Substitutions in a nanobody against the thioesterase THEM4

The target is acyl-coenzyme A thioesterase THEM4: MSTKRNSNCFACGKDNPIGLHLEVESRDGVARVEFTPTSRYEGYSGYTHGGIISTLLDEVMAWAAKSLGIKTMTAELAVRFKEPVPIDKPIKIEGKITDIRKKLLYGESRIYDEKNKVLATATGKLVGME

The starting nanobody, numbered sequentially along its chain: DVQLVESGGGVVQPGGSLRLSCVASGYSLTSLLLGWYRQAPGKEREKVAHILGDGYTFYADSAKGRFTISRDESKNTVYLQMNSLRPEDTAAYYCRAVNIKEAASYWGQGTLVTVSS

Structure prediction before any mutation:
Amino acid sequence: MSTKRNSNCFACGKDNPIGLHLEVESRDGVARVEFTPTSRYEGYSGYTHGGIISTLLDEVMAWAAKSLGIKTMTAELAVRFKEPVPIDKPIKIEGKITDIRKKLLYGESRIYDEKNKVLATATGKLVGME
Amino acid sequence: DVQLVESGGGVVQPGGSLRLSCVASGYSLTSLLLGWYRQAPGKEREKVAHILGDGYTFYADSAKGRFTISRDESKNTVYLQMNSLRPEDTAAYYCRAVNIKEAASYWGQGTLVTVSS
């Protein structure tokens, strides 16, 4: 089974015309990205859709795993929406792998506003493929 | 601080075998994620194999069935046994040790493997 990131990935693929085009930085089981949601990603007027928030939280965990040399597929993602995420304001998304047991990787991720207030969090279970 | 020193590289004919070693000092390898990576000229560094603290292993498709990662905790050493070598295995091979809880990893300086007739 082959797992790979491609140019058409919704989150990080640069050729996906509707994608987020994230440029994730990752090293040593930690990943981060800065992103400014535009109105094309709205849920409620002025606020980022919960599905987009979930995509951001999931993606950084996958990149964190990749920085350990392990390609993964997400088996479980649990998201807590603590505060609304405004559009047109930069946010920081950080993720990390916290443990690995056999092929199962455990991850955590968070979204922060400009003042480092936590807006959303996630935990995840990722299955190592290679 | 952790230092990793690889050895065992060299020139070998196709079909041959080599055993790479990576000795750690300054830290116990017991609970670390240990791995071998390689980088061929003009290519990105890629994973070859990993071994976890619990002994579970991952292999890249290109290595599966031909390479074996193992460790000897008493010698604080991780090994890569490479069998049935091919010219496309030619690369610099690097040892990596990762402390997931501290979000830190350590790399060796690399050992060169050349597979050619």
């Amino acid at each position: 089974m082959s797992t790979k990131r491609n140019s058409n990935c919704f989150a990080c693929g640069k050729d996906n015309p509707i994608g987020l085009h994230l440029e994730v930085e990752s090293r040593d089981g930690v990943a981060r990205v800065e992103f400014t949601p535009t109105s094309r990603y709205e849920g409620y007027s002025g606020y980022t859709h919960g599905g987009i928030i979930s995509t951001l939280l999931d993606e950084v965990m996958a990149w964190a795993a990749k920085s350990l040399g392990i390609k993964t597929m997400t088996a479980e993602l649990a998201v807590r929406f603590k505060e609304p995420v405004p559009i047109d304001k930069p946010i920081k998304i950080e993720g990390k792998i916290t443990d690995i047991r056999k092929k199962l990787l455990y991850g955590e991720s968070r979204i922060y506003d400009e003042k480092n207030k936590v807006l959303a969090t996630a935990t995840g279970k990722l299955v190592g493929m290679e | 601080d952790v230092q990793l020193v690889e050895s065992g590289g060299g020139v070998v004919q196709p079909g041959g075998s080599l055993r790479l070693s990576c000795v750690a000092s300054g830290y116990s390898l017991t609970s670390l994620l240990l791995g071998w990576y390689r980088q061929a000229p003009g290519k990105e560094r890629e994973k070859v194999a990993h071994i976890l603290g619990d002994g579970y292993t991952f292999y890249a498709d290109s290595a599966k069935g031909r390479f074996t990662i193992s460790r000897d905790e008493s010698k604080n050493t991780v090994y890569l046994q490479m069998n049935s070598l091919r010219p496309e295995d030619t690369a610099a091979y690097y040892c990596r040790a990762v402390n997931i809880k501290e979000a830190a990893s350590y790399w060796g300086q690399g050992t060169l493997v050349t597979v050619s007739s």

Nothing here is measured in a laboratory; every structure and every outcome is a computed prediction.

The first mutant combines Y56L and F58Y in CDR2 with A103G in CDR3, and it scores far below the starting design. The binder's Y56 originally lies against target K102 and K103, and its F58 against target I70, K103 and G128, while A103 only grazes the target. The model cannot place the mutant reliably. Losing the ring beside the lysines is a plausible cause, but the three substitutions cannot be separated.

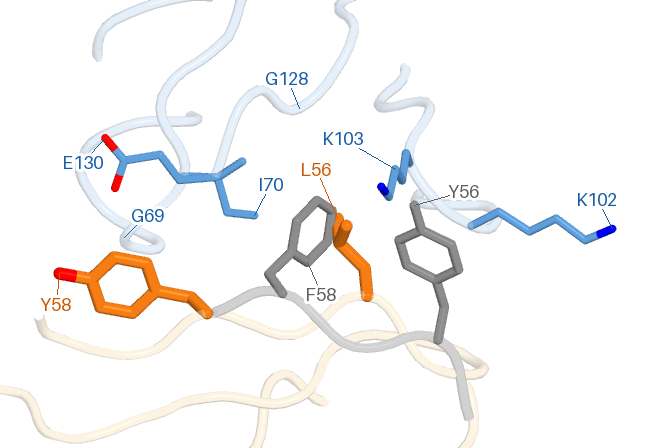
Y56L and F58Y near target I70, K102, K103 and G128, with old side chains in gray, new ones in orange and target residues in blue. Each close-up shows one of several predicted models, with close polar atoms joined by dashes; the text counts only contacts that most of the models share.

With H50W in CDR2, the modelled interface deteriorates sharply. The histidine hydrogen-bonds to the backbone of target L68 and rests on G69, whereas the tryptophan mutant has no dependable binding mode. A double ring is probably too large so close to the target's main chain.

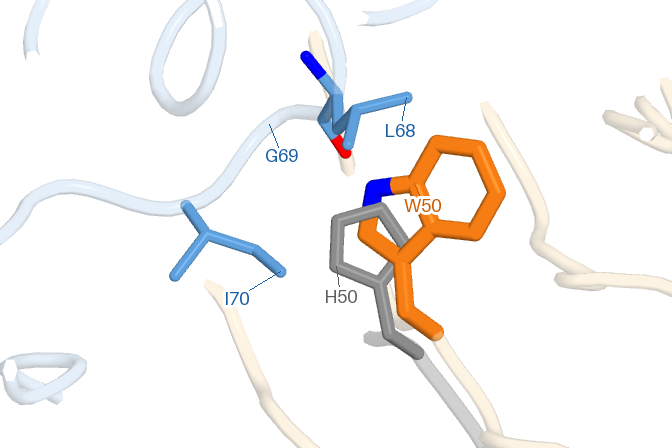
H50W beside target L68, G69 and I70.

T30S and S31R in CDR1, together with A104V in CDR3, score above the starting design, and this mutant becomes the working design. Neither CDR1 position holds a steady contact before or after, and binder residue 104 merely brushes target D28 as either alanine or valine. The contacts explain neither the gain nor which substitution supplies it.

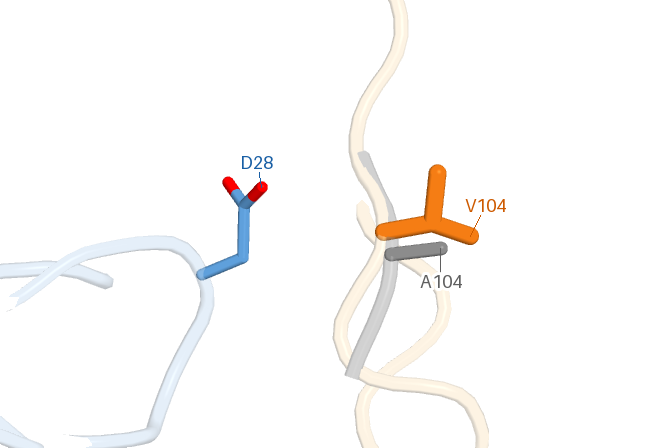
A104V near target D28.

Y56K makes the nanobody far less likely to bind, by the model. The tyrosine's packing against target K102 and K103 gives way to a complex with no settled arrangement. An aromatic ring can lie along the hydrocarbon stems of lysines, while another lysine removes that flat surface and brings a like charge. This substitution shows that changing Y56 alone can undo the predicted interface.

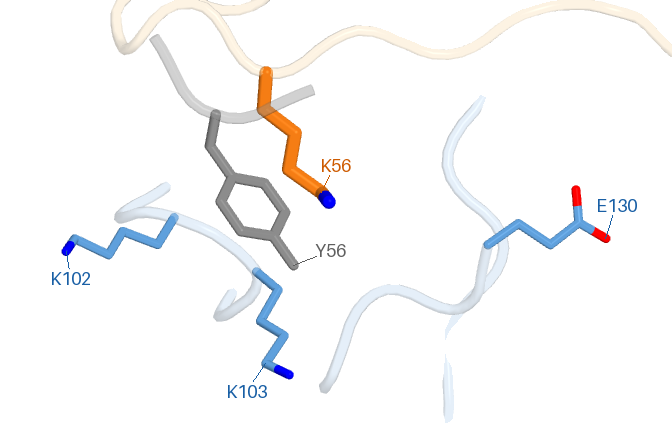
Y56K with target K102, K103 and E130.

When L52V shortens a CDR2 side chain, the modelled interaction gets stronger. Leucine touches target I100 and K102; valine keeps only I100, and the binder's L33 now reaches that isoleucine too. The smaller residue may let the surrounding hydrophobic surfaces fit more closely. V52 joins the working design.

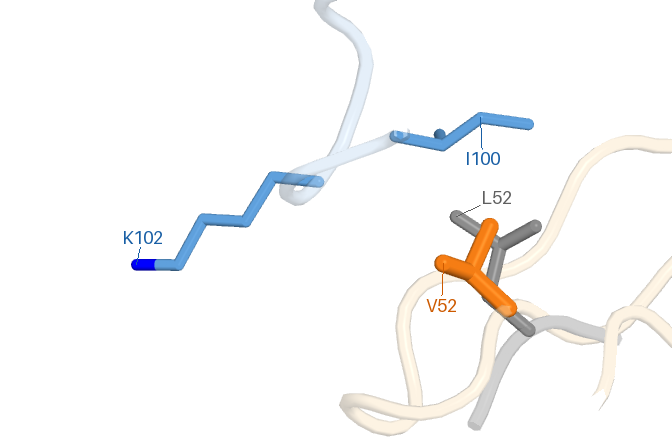
L52V beside target I100 and K102.

The next mutant carries L33W in CDR1, F58I in CDR2 and S105Q in CDR3, and it scores far below the working design. Beforehand, the binder's L33 sits on target L68 and I100, F58 lies on target I70, K103 and G128, and S105 hydrogen-bonds to target D28. Afterwards there is no trustworthy complex to inspect. Tryptophan could crowd the hydrophobic patch, or glutamine could overreach the aspartate, but no single substitution can be blamed.

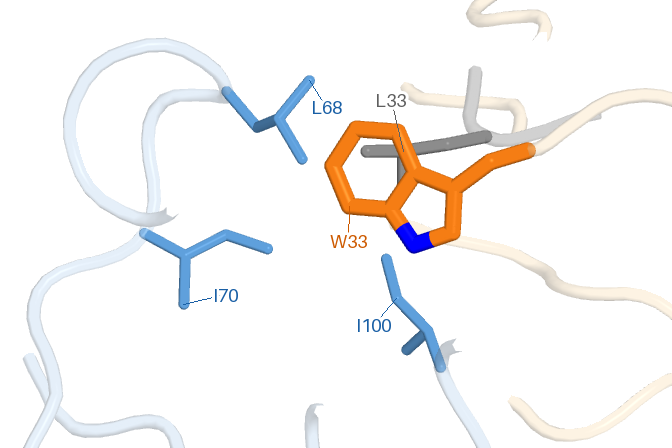
L33W with target L68, I70 and I100.

F58G removes a CDR2 side chain altogether, and the modelled interface improves. The ring's packing on target I70, K103 and G128 disappears, and glycine only skims target E130. Its neighbors rearrange, however. The framework residue K47 gains a salt bridge to target E130 and packs against G69. The binder's H50 gives up target G69 and its hydrogen bond to the L68 backbone to rest on I70, while L33 loses target I100. My reading is that the ring, for all its contacts, obstructs a better fit. G58 is carried forward.

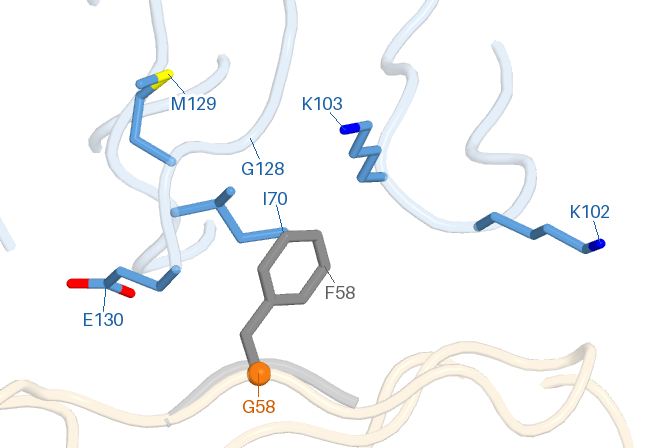
F58G with target I70, K102, K103, G128 and E130.

L29V in CDR1 leaves the score essentially unchanged. Neither side chain engages the target steadily, and although the binder's I100 picks up a contact with target L68, this brings no evident benefit. The working design keeps L29.

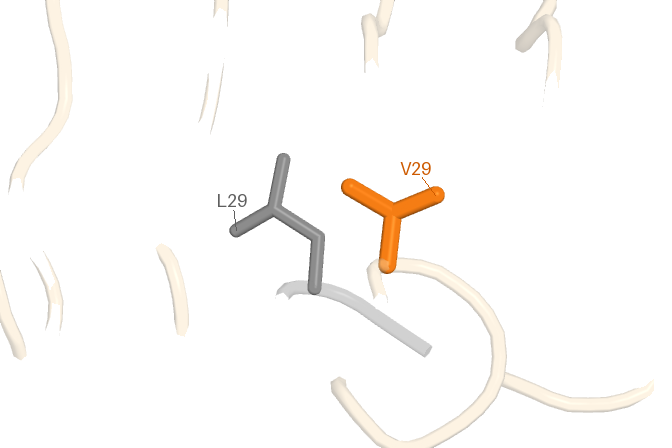
L29V, with no target residue close enough to be drawn.

Combining V52M in CDR2 with V98M and V104K in CDR3 makes the modelled interaction weaker. In the binder, M52 still meets target I100, M98 adds target D28 to the valine's contact with L68, and K104 remains at the fringe of D28 without forming a salt bridge. The binder's I100 exchanges target T98 for L68. Long, flexible methionines may fit less neatly than compact valines, though the lysine could also contribute.

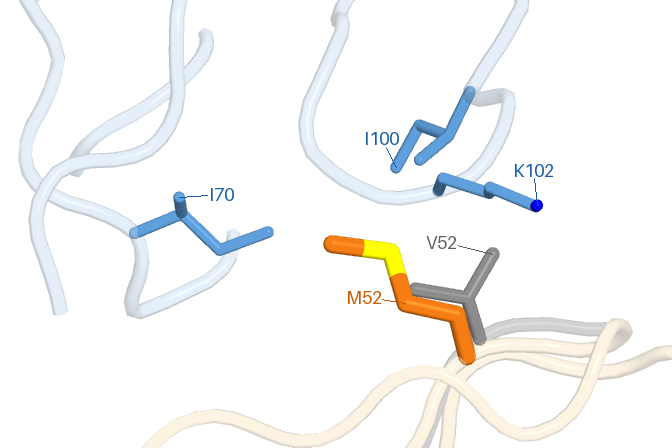
V52M near target I70, I100 and K102.

L33V, H50N and V98A shrink a side chain in each CDR, and the result is much less likely to bind, by the model. The binder's L33 packs against target L68 and I70, and its V98 against L68, but their replacements hardly reach these residues. N50 trades packing on target I70 for a hydrogen bond to the G69 backbone. Elsewhere, the binder's K47 loses its salt bridge to target E130 and D54 loses its hold on target K102. New packing by binder Y56 on target I70 and G128, and by binder I100 on target L68, does not compensate. Together, the substitutions seem to leave the hydrophobic center underfilled.

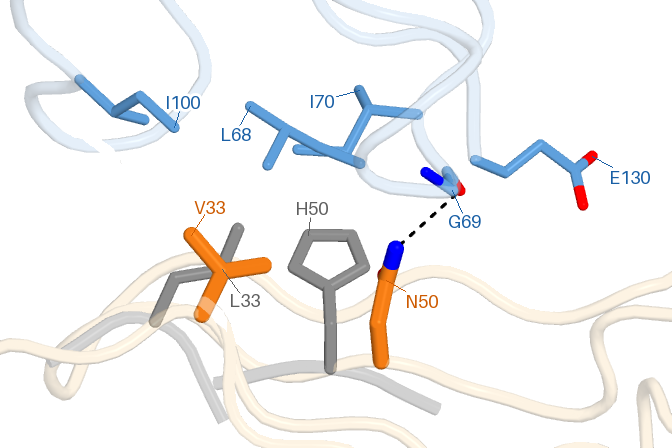
L33V and H50N with target L68, G69, I70, I100 and E130.

V52I scores below the working design. Where valine touches only target I100, isoleucine extends to R101 and K102 as well, and the binder's D54 stops packing on K102. The extra carbon apparently intrudes on a neighbor's contact. Since valine also outscores leucine here, this CDR2 site seems to favor a compact side chain over a greater reach.

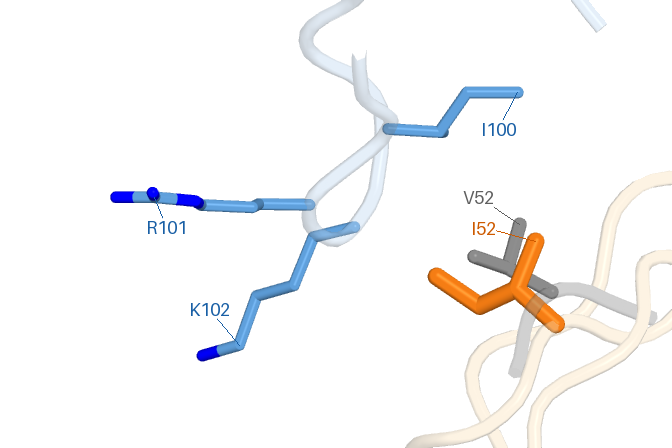
V52I beside target I100, R101 and K102.

Y59R in CDR2 makes no appreciable difference to the modelled interface. Like the tyrosine, arginine has only a glancing contact with target E130, so its positive charge finds no salt bridge. Y59 stays.

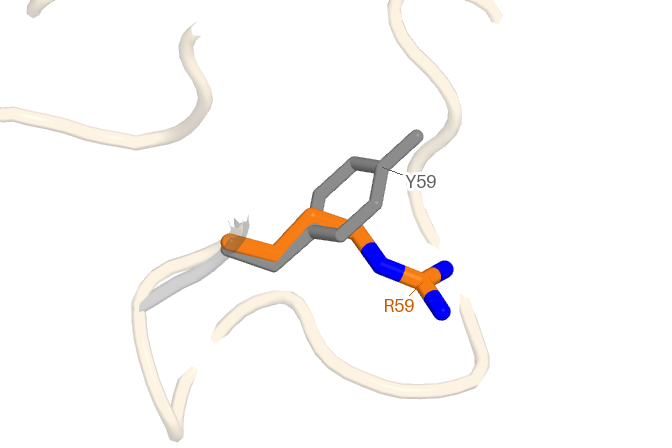
Y59R, with no target residue near enough to appear.

With N99L in CDR3, the nanobody is about as likely to bind as before, by the model. Neither the polar nor the hydrophobic side chain has a lasting target contact. The adjacent binder I100 gains target L68, again without a clear advantage, and the substitution is not kept.

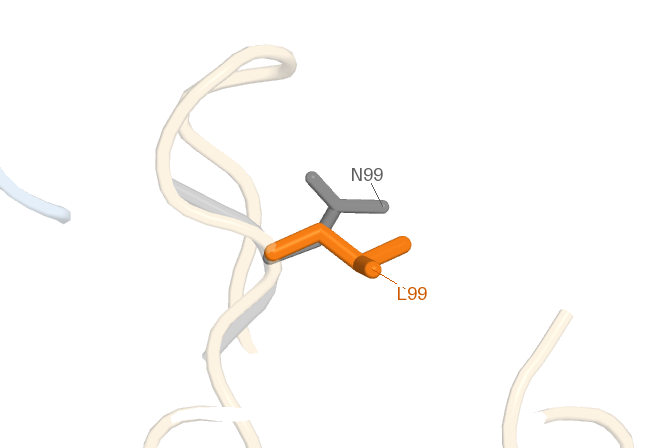
N99L, with no target residue within drawing distance.

Y59K scores level with the working design. Lysine stays as marginal to target E130 as tyrosine is, suggesting that this position is too peripheral to make use of the opposite charge.

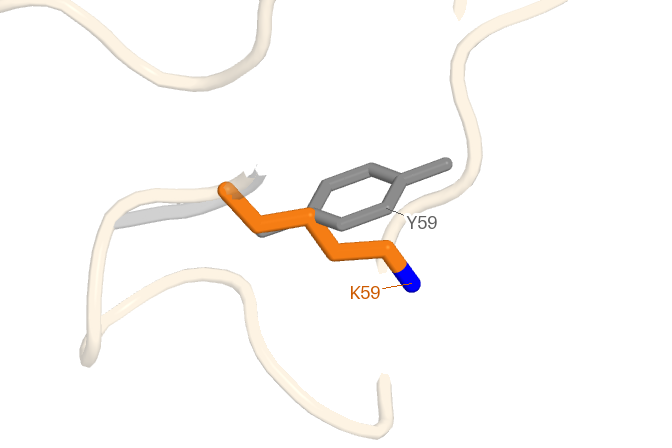
Y59K, shown without target residues because none is close enough.

After S105R in CDR3, the modelled interaction gets much weaker. Serine hydrogen-bonds to target D28, and although arginine might seem a natural partner for an aspartate, the model finds no convincing placement for the mutant. The site probably needs a short polar group, which would also fit the poor result of the mutant containing S105Q.

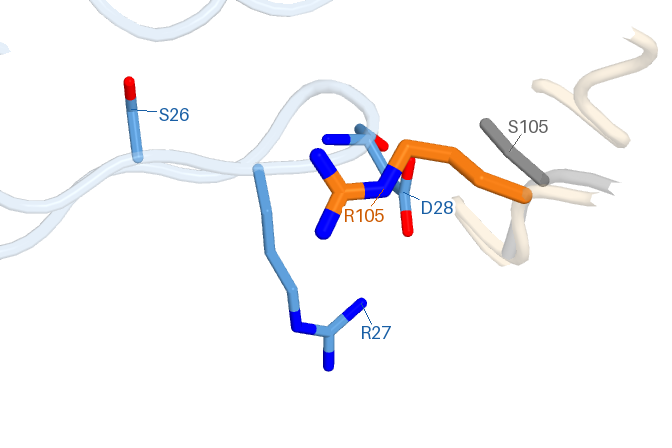
S105R laid onto the working design's pose, near target S26, R27 and D28.

Y59E leaves the modelled interaction much as it is. Glutamate, like tyrosine, scarcely meets target E130. With neither positive nor negative charge making a difference, binder position 59 appears to contribute little to recognition.

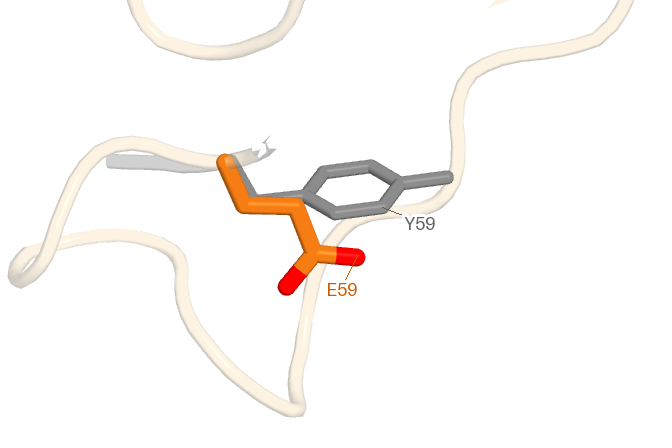
Y59E, with no target residue in range of the close-up.

The best design overall carries T30S, S31R, L52V, F58G and A104V. It scores far above the starting nanobody, and its interface is predicted with confidence.

Its sequence is: DVQLVESGGGVVQPGGSLRLSCVASGYSLSRLLLGWYRQAPGKEREKVAHIVGDGYTGYADSAKGRFTISRDESKNTVYLQMNSLRPEDTAAYYCRAVNIKEAVSYWGQGTLVTVSS

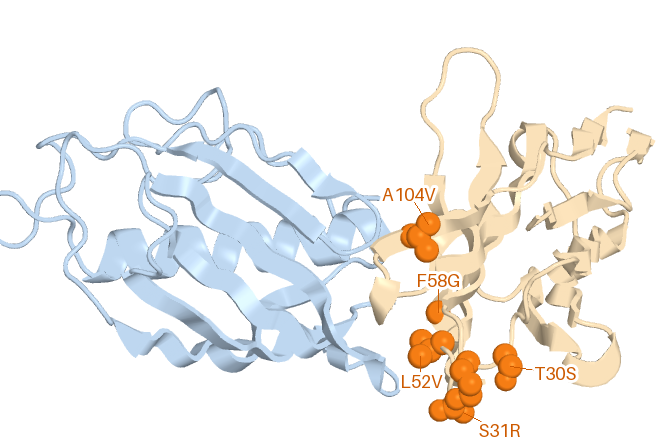
The whole final complex, with the target in pale blue, the binder in pale orange and the side chains that differ from the start as orange spheres.

Against this target, the predictions favor medium-sized side chains covering a hydrophobic center. The binder's L33 covers target L68 and I70, H50 rests on I70, and V98 on L68. Binder V52 and I100 meet target I100, with the latter also touching T98. Valine is the best residue tried at 52, and glycine at 58 appears to leave room for the framework's K47 to pair with target E130.

Polar contacts surround this center. The binder's Y37, K47, D54 and R96 hydrogen-bond to the target backbone at L68, G69, K102 and S67, respectively. Target D28 takes a salt bridge from binder R96 and a hydrogen bond from the small S105, while target K102 and K103 are suited by the ring of binder Y56.

The predictions argue against tryptophan at binder position 50, side chains larger than valine at 52, lysine at 56, arginine at 105, and shrinking 33, 50 and 98 together. Positions 29, 59 and 99 tolerate the substitutions tried but gain nothing from them. Overall, the model favors a close fit with the polar contacts intact, even when that takes a smaller side chain.